The target was a bacterial HEPN domain-containing protein. Its site was a largely helical surface, acidic along one stretch and more mixed, partly hydrophobic, along another.

Target sequence: MDNKVEYWFSIADYDFETAKAMLETKRYLYVGFMCHQTIEKALKAIIARDCADGELPPKTHDLTKLSIRAKLIDIMSDEQQDFIEELNPLNIEARYPEYKERIAQTLDSEVGQTLIKRTEGLLCWIKEQL

Starting nanobody (VHH): QVQLQESGGGLVQAGGSLRLSCAASERDFNITSMGWFRQGPGKEREFAAAIRLKRGSTYYADSVKGRFTISRDNDKNTVYLQMNSLKPDDTAVYYCAAALLVFLLRDGQSDNNFYWGQGTQVTVSS

Numbering runs sequentially along each chain, not by an antibody scheme. None of these binders was made or assayed, so every structure and outcome is a prediction.

The target's acidic stretch comprised Asp78, Glu79, Asp82, Glu85 and Glu86, and in the starting model it mainly faced the nanobody's CDR2. CDR1 met target Tyr99 and Arg102, while CDR3 reached from target Glu86 across to Ile103, Thr106, Val111 and Leu115. Each round put one mutation into the running best, initially the starting nanobody.

Round 1 tried Asn113Tyr in CDR3, which scored below the start. The asparagine had rested against target Thr106, and with tyrosine the nanobody could not be placed with confidence. The ring may have been too bulky, but there was no reliable geometry to check that against.

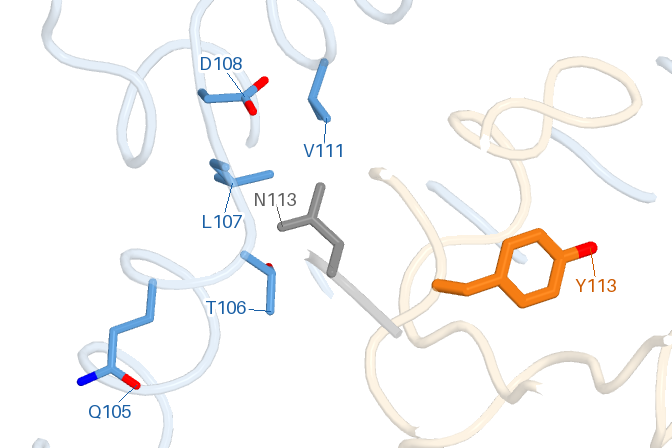
Asn113Tyr overlaid on the earlier pose, with the old side chain in gray, the new one in orange, and target Gln105, Thr106, Leu107, Asp108 and Val111 in blue. Each close-up shows one of several predicted models, with close polar atoms joined by dashes; the discussion ignores those that don't recur across predictions.

In round 2, Ser110Leu in CDR3 was inferior to the start by the score. The serine had made no consistent contact with the target, and the leucine variant's binding mode was uncertain, so the contacts offered no explanation.

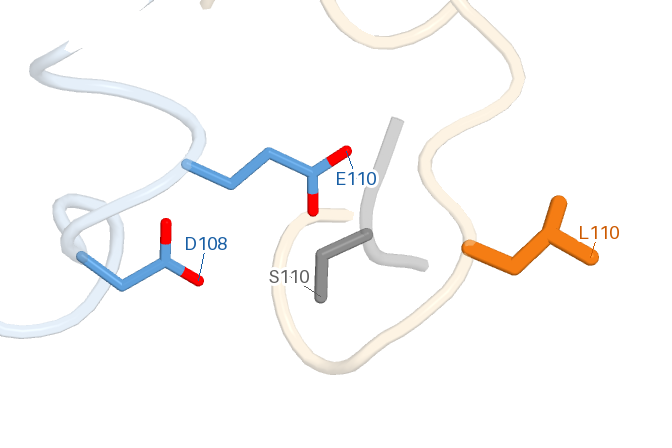
Ser110Leu overlaid on the earlier pose, near target Asp108 and Glu110.

Round 3 brought Asn30Leu in CDR1, which scored above the start and became the running best. The asparagine had touched target Tyr99, whereas leucine lay against Arg102, and binder Phe29 took up the Tyr99 contact. Arginine has a nonpolar stem, which plausibly suited leucine. Farther away, binder Lys54 gained a salt bridge to target Glu85, binder Arg52 stopped packing against Glu86, and binder Arg106 was no longer near the like charge of target Arg118, so the benefit may not have been purely local.

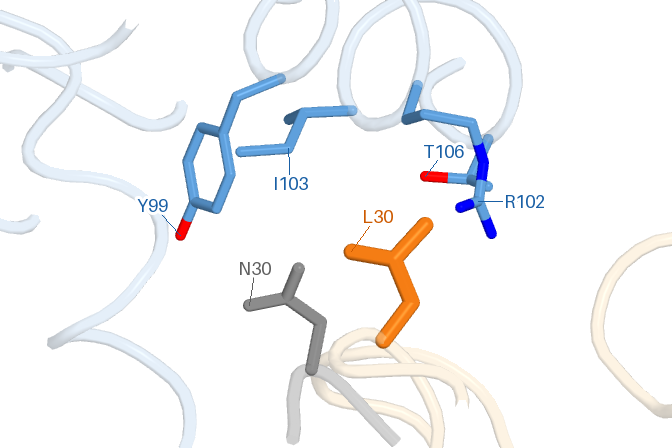
Asn30Leu with target Tyr99, Arg102, Ile103 and Thr106.

Leu30Phe, in round 4, scored about level with the running best, and leucine stayed. The ring kept the contact with target Arg102 and extended to Tyr99 and Ile103. Binder Arg52 settled back against target Glu86, while the bridge from Lys54 to target Glu85 disappeared, perhaps offsetting the extra coverage.

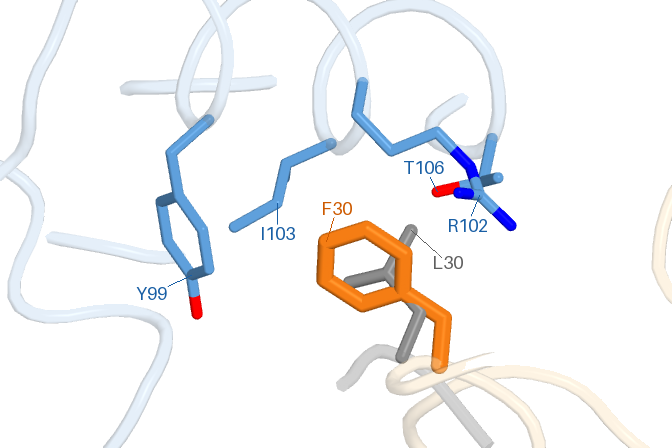
Leu30Phe with target Tyr99, Arg102, Ile103 and Thr106.

Round 5 tested the neighboring mutation Phe29Ser, which left the score essentially unchanged and was not kept. Phenylalanine had leaned on target Tyr99, and serine found no regular partner. That aromatic contact apparently contributed little.

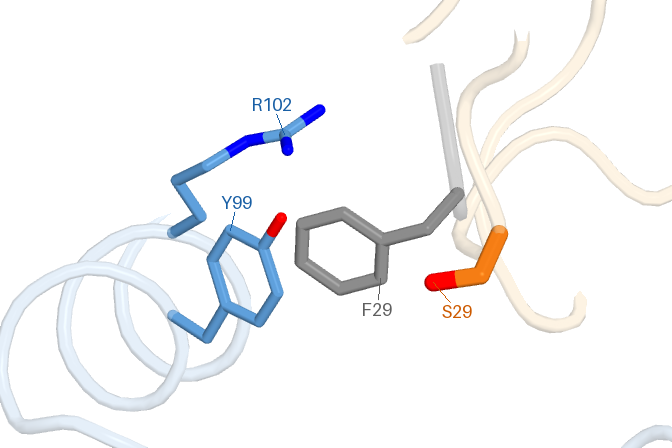
Phe29Ser beside target Tyr99 and Arg102.

In round 6, Arg52Asn in CDR2 was superior by the score and was carried forward. The arginine had formed salt bridges with target Asp82 and Glu86, but it also sat near the positive charge of target Arg118. Asparagine simply lay against Asp82. Meanwhile binder Arg55 gained a hydrogen bond to the backbone of target Asp78, binder Ser57 met that same residue, and binder Leu101 reached target Thr106. A neutral side chain probably relieved repulsion and let the loop settle, enough to outweigh the lost bridges.

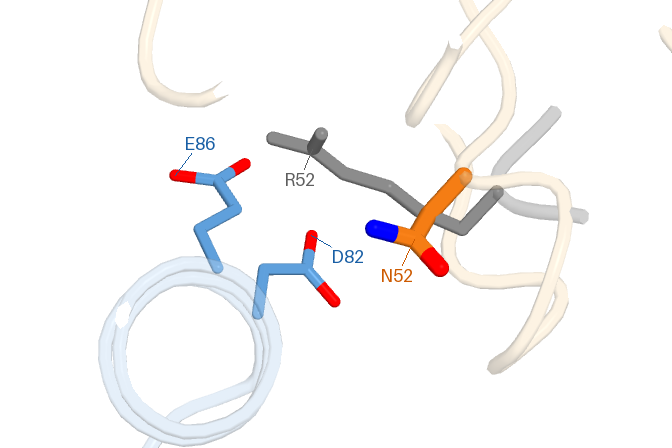
Arg52Asn with target Asp82 and Glu86.

Round 7 made Arg106Lys in CDR3. It was expected to help, and it joined Asn30Leu + Arg52Asn in the running best. The arginine had by then been salt-bridged to target Glu79, whereas lysine held no lasting contact. Binder Leu101 gained target Ile103, while binder Phe103 and Leu104 parted from target Glu110 and Arg118, respectively. CDR3 may have seated differently, but these contacts did not clearly account for the gain.

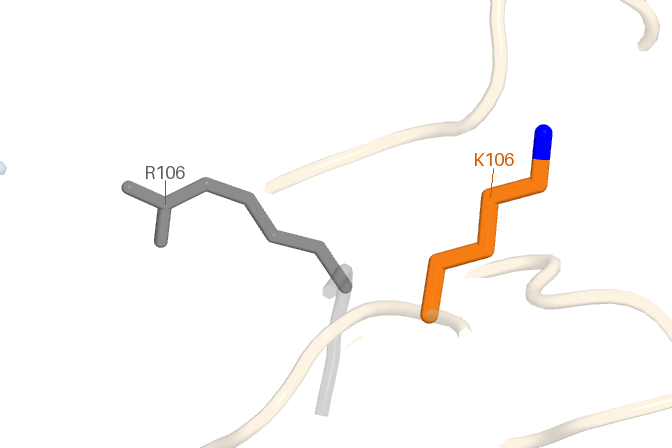
Arg106Lys, with the old binder overlaid on the new pose and no target residue near enough to draw.

Leu105Asp, the CDR3 mutation of round 8, scored below the running best. Neither side chain engaged the target consistently. Elsewhere, binder Val102 lost target Leu115, and binder Asn113 gained a hydrogen bond to the backbone of target Thr106. The cost was presumably indirect, through a change in loop shape or the addition of negative charge opposite an acidic site.

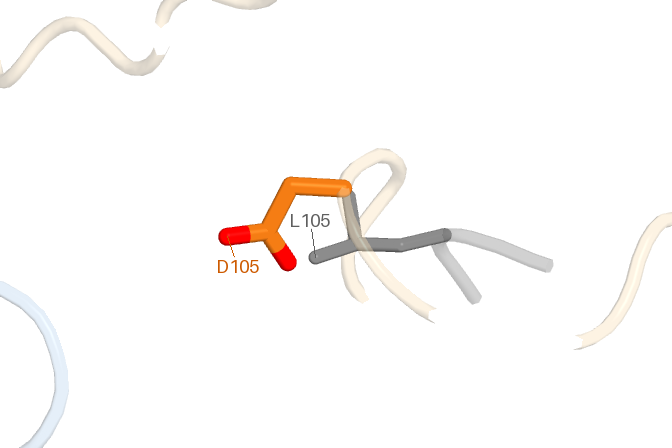
Leu105Asp, with no target residue within drawing range.

Round 9 returned to CDR1 with Leu30Trp, which was expected neither to help nor to hurt. Like phenylalanine, tryptophan spanned target Tyr99, Arg102 and Ile103, where leucine had met only Arg102. Binder Leu101 and Val102, however, traded target Ile103, Thr106 and Leu115 for new contacts with Asp82 and Glu86. A larger hydrophobe again seemed to redistribute contacts without net benefit, and leucine was retained.

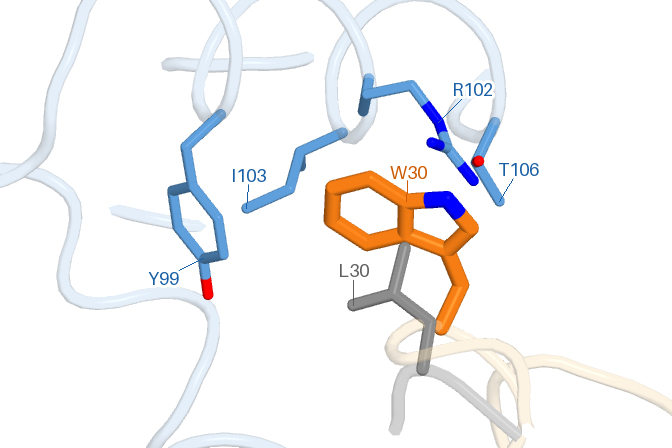
Leu30Trp with target Tyr99, Arg102, Ile103 and Thr106.

In round 10, Ser57Arg in CDR2 scored far below the running best. Serine had sat against target Asp78 and hydrogen-bonded to Asp82. Arginine made a salt bridge with Asp78 but gave up the bond to Asp82, and binder Asn52, Tyr59 and Asn113 lost their packing against target Asp82, Glu79 and Val111, respectively. Complementary charge apparently could not replace the fit of a small hydrogen-bond donor.

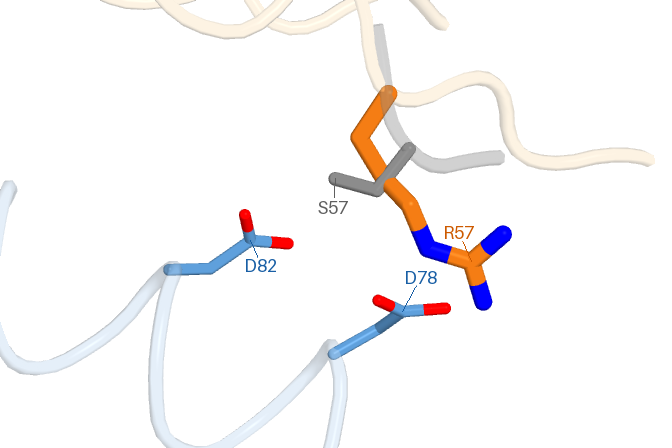
Ser57Arg with target Asp78 and Asp82.

Round 11 tried Tyr59Glu in CDR2, and it was far inferior by the score. Tyrosine had lain against target Glu79 and hydrogen-bonded to Asp82, and glutamate kept neither interaction. A carboxylate was likely repelled by this acidic helix, besides lacking the ring and its hydroxyl. Contacts in CDR1 and CDR3 also shifted, without making up the loss.

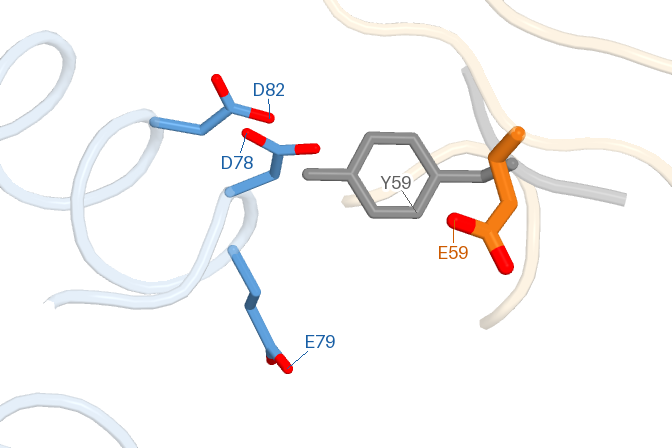
Tyr59Glu with target Asp78, Glu79 and Asp82.

Lys54Ile in CDR2 followed in round 12 and was expected to hurt. Lysine had run alongside target Glu85 and paired with its charge, while isoleucine only grazed it. The hydrogen bond that binder Asn52 had by then formed with target Asp82 also went, as did the contact of binder Tyr59 with Glu79. Length and positive charge both seemed useful here, though this mutation did not separate them.

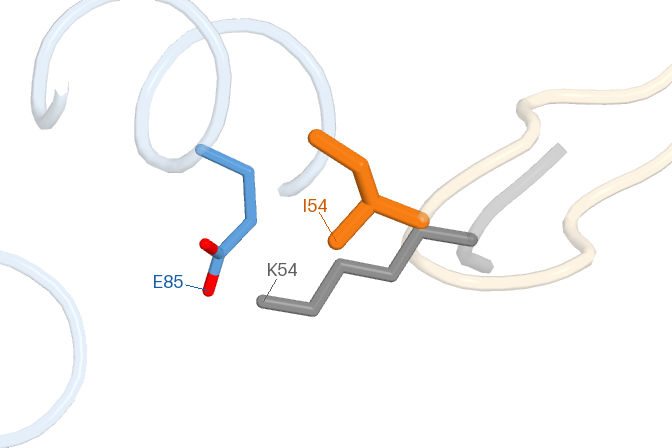
Lys54Ile beside target Glu85.

With Ser57Gly in round 13, the design scored far below the running best. Removing the side chain removed both the contact with target Asp78 and the hydrogen bond to Asp82, and binder Asn113 lost target Val111. Smallness alone was therefore not enough. The hydroxyl probably mattered, and glycine may also have loosened CDR2.

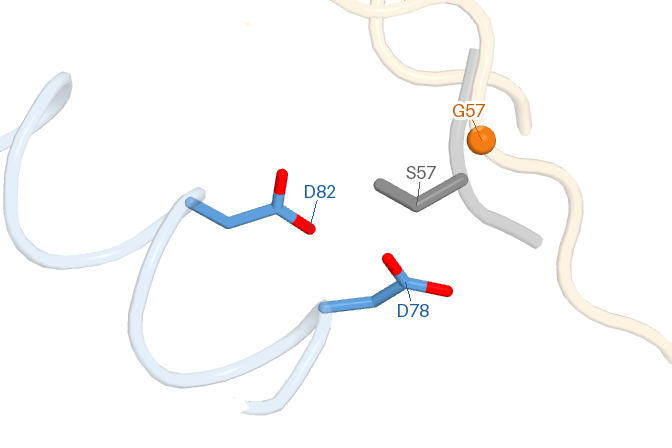
Ser57Gly with target Asp78 and Asp82.

Round 14 introduced Asn112Phe in CDR3, which scored on a par with the running best and was not adopted. The asparagine had no persistent partner, while phenylalanine reached target Thr106 and Asp108. Covering such polar residues with a nonpolar ring may simply have offered little.

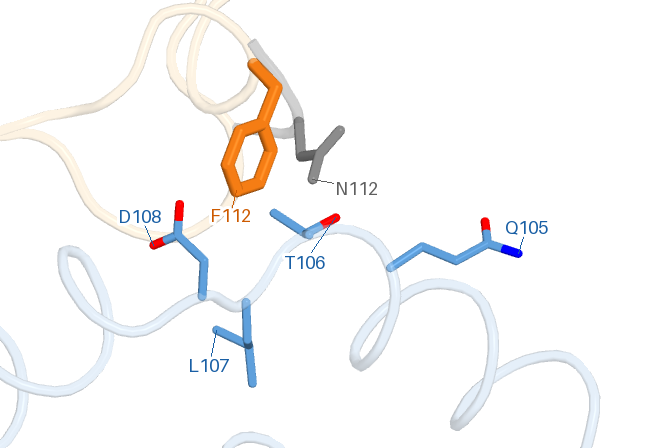
Asn112Phe with target Gln105, Thr106, Leu107 and Asp108.

In round 15, Tyr59Trp was inferior to the running best by the score. Tryptophan preserved the contact with target Glu79 and a hydrogen bond to Asp82, and it added Asp78. CDR3 rearranged, however: binder Leu101 lost target Ile103 and Thr106, and binder Phe103 replaced Val102 against target Leu115. Keeping an aromatic donor may explain why the penalty was smaller than with glutamate, while the extra bulk may have shifted the binder's seating.

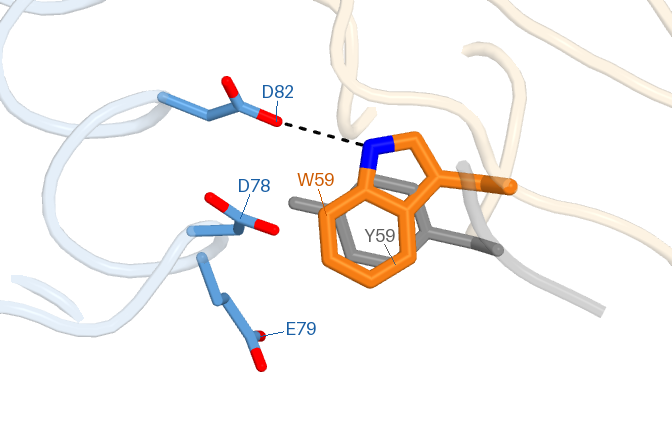
Tyr59Trp with target Asp78, Glu79 and Asp82.

Arg55His in CDR2, tried in round 16, was expected to hurt badly. Arginine had formed salt bridges with target Asp78 and Asp82, hydrogen-bonded to Gln81 and the Asp78 backbone, and lain across Gln81, Asp82 and Glu85. Histidine touched only Gln81 and Asp82, with a hydrogen bond to the latter. Being shorter and mostly neutral, it presumably could not tie successive turns of the acidic helix to the binder.

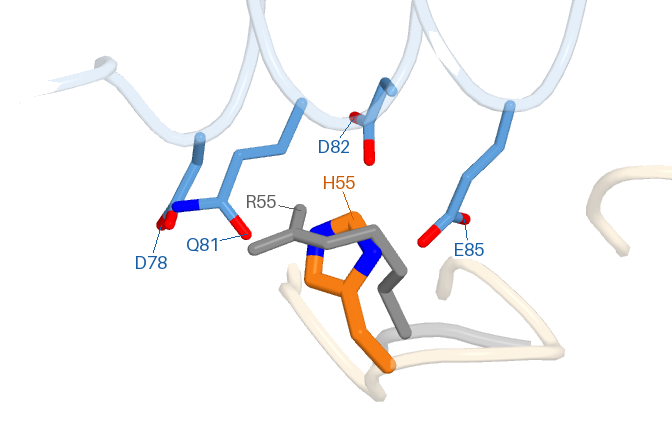
Arg55His with target Asp78, Gln81, Asp82 and Glu85.

Round 17 tested Ser57Thr, which scored below the running best. Threonine kept serine's contact with target Asp78 and its hydrogen bond to Asp82, and also pressed against Asp82, while binder Asn113 lost target Val111. The drop was milder than with glycine or arginine, suggesting that the hydroxyl was valuable but that even an added methyl group crowded the position.

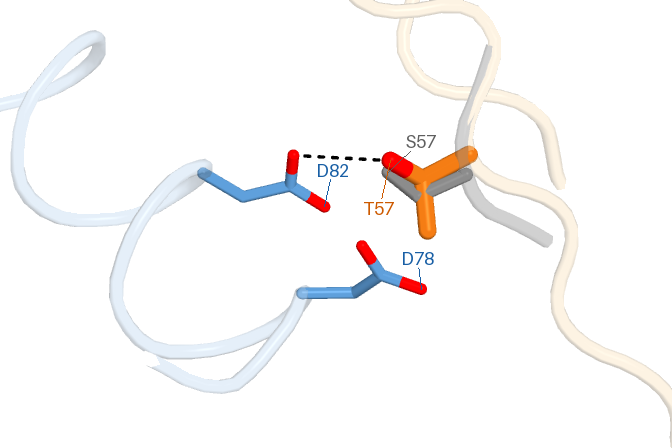
Ser57Thr with target Asp78 and Asp82.

In round 18, Asn52Gln scored about the same as the running best, so asparagine remained. Glutamine still touched target Asp82 but made no hydrogen bond to it. That bond thus looked dispensable, consistent with the earlier gain at this position coming mainly from removing arginine.

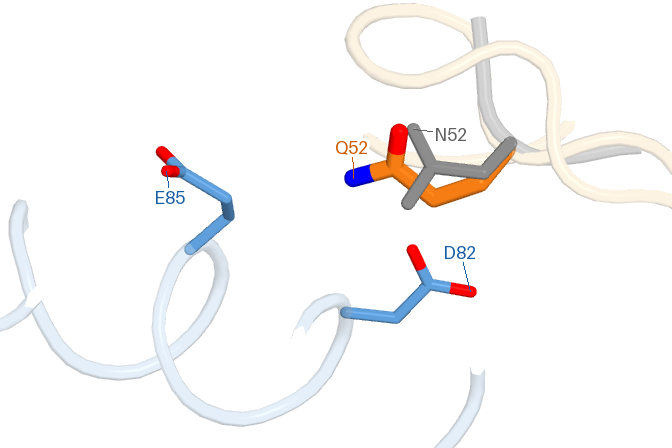
Asn52Gln with target Asp82 and Glu85.

The best design overall was Asn30Leu + Arg52Asn + Arg106Lys. It scored far above the start, although its interface was predicted with only moderate confidence.

Final sequence: QVQLQESGGGLVQAGGSLRLSCAASERDFLITSMGWFRQGPGKEREFAAAINLKRGSTYYADSVKGRFTISRDNDKNTVYLQMNSLKPDDTAVYYCAAALLVFLLKDGQSDNNFYWGQGTQVTVSS

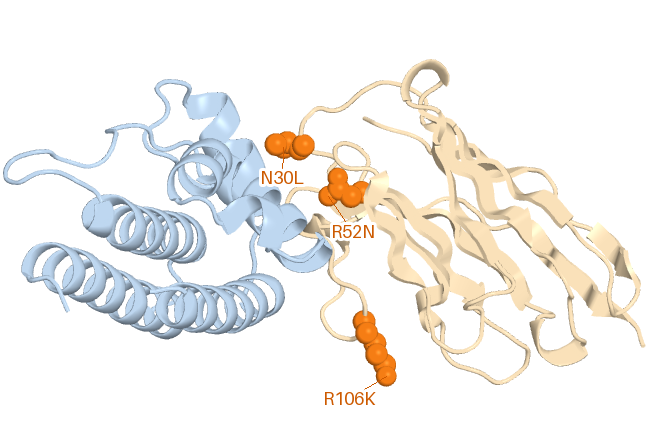
The whole final complex, with the target in pale blue, the binder in pale orange, and the side chains of Asn30Leu + Arg52Asn + Arg106Lys as orange spheres.

Taken together, the predictions favored a binder anchored by CDR2 on the acidic helix around target Asp82. That meant a long, positive arginine at binder position 55, a small hydroxyl-bearing serine at 57, a tyrosine at 59 supplying both ring and donor, and a lysine at 54 facing target Glu85. At position 52, near target Arg118, they preferred a neutral amide to arginine. Position 30 favored a hydrophobic side chain against target Arg102, with leucine sufficient. In CDR3, lysine was preferred to arginine at 106, and Leu100, Leu101, Val102 and Asn113 covered the patch around target Ile103, Thr106, Val111 and Leu115, though of these only Asn113 was varied.

The predictions argued against acidic residues at binder positions 59 and 105, extra bulk at 57, 59, 110 and 113, glycine at 57, and giving up the long cationic side chains at 54 and 55. They did not reward salt bridges or added aromatic surface for their own sake, and favored designs that left the close polar fit around target Asp82 intact.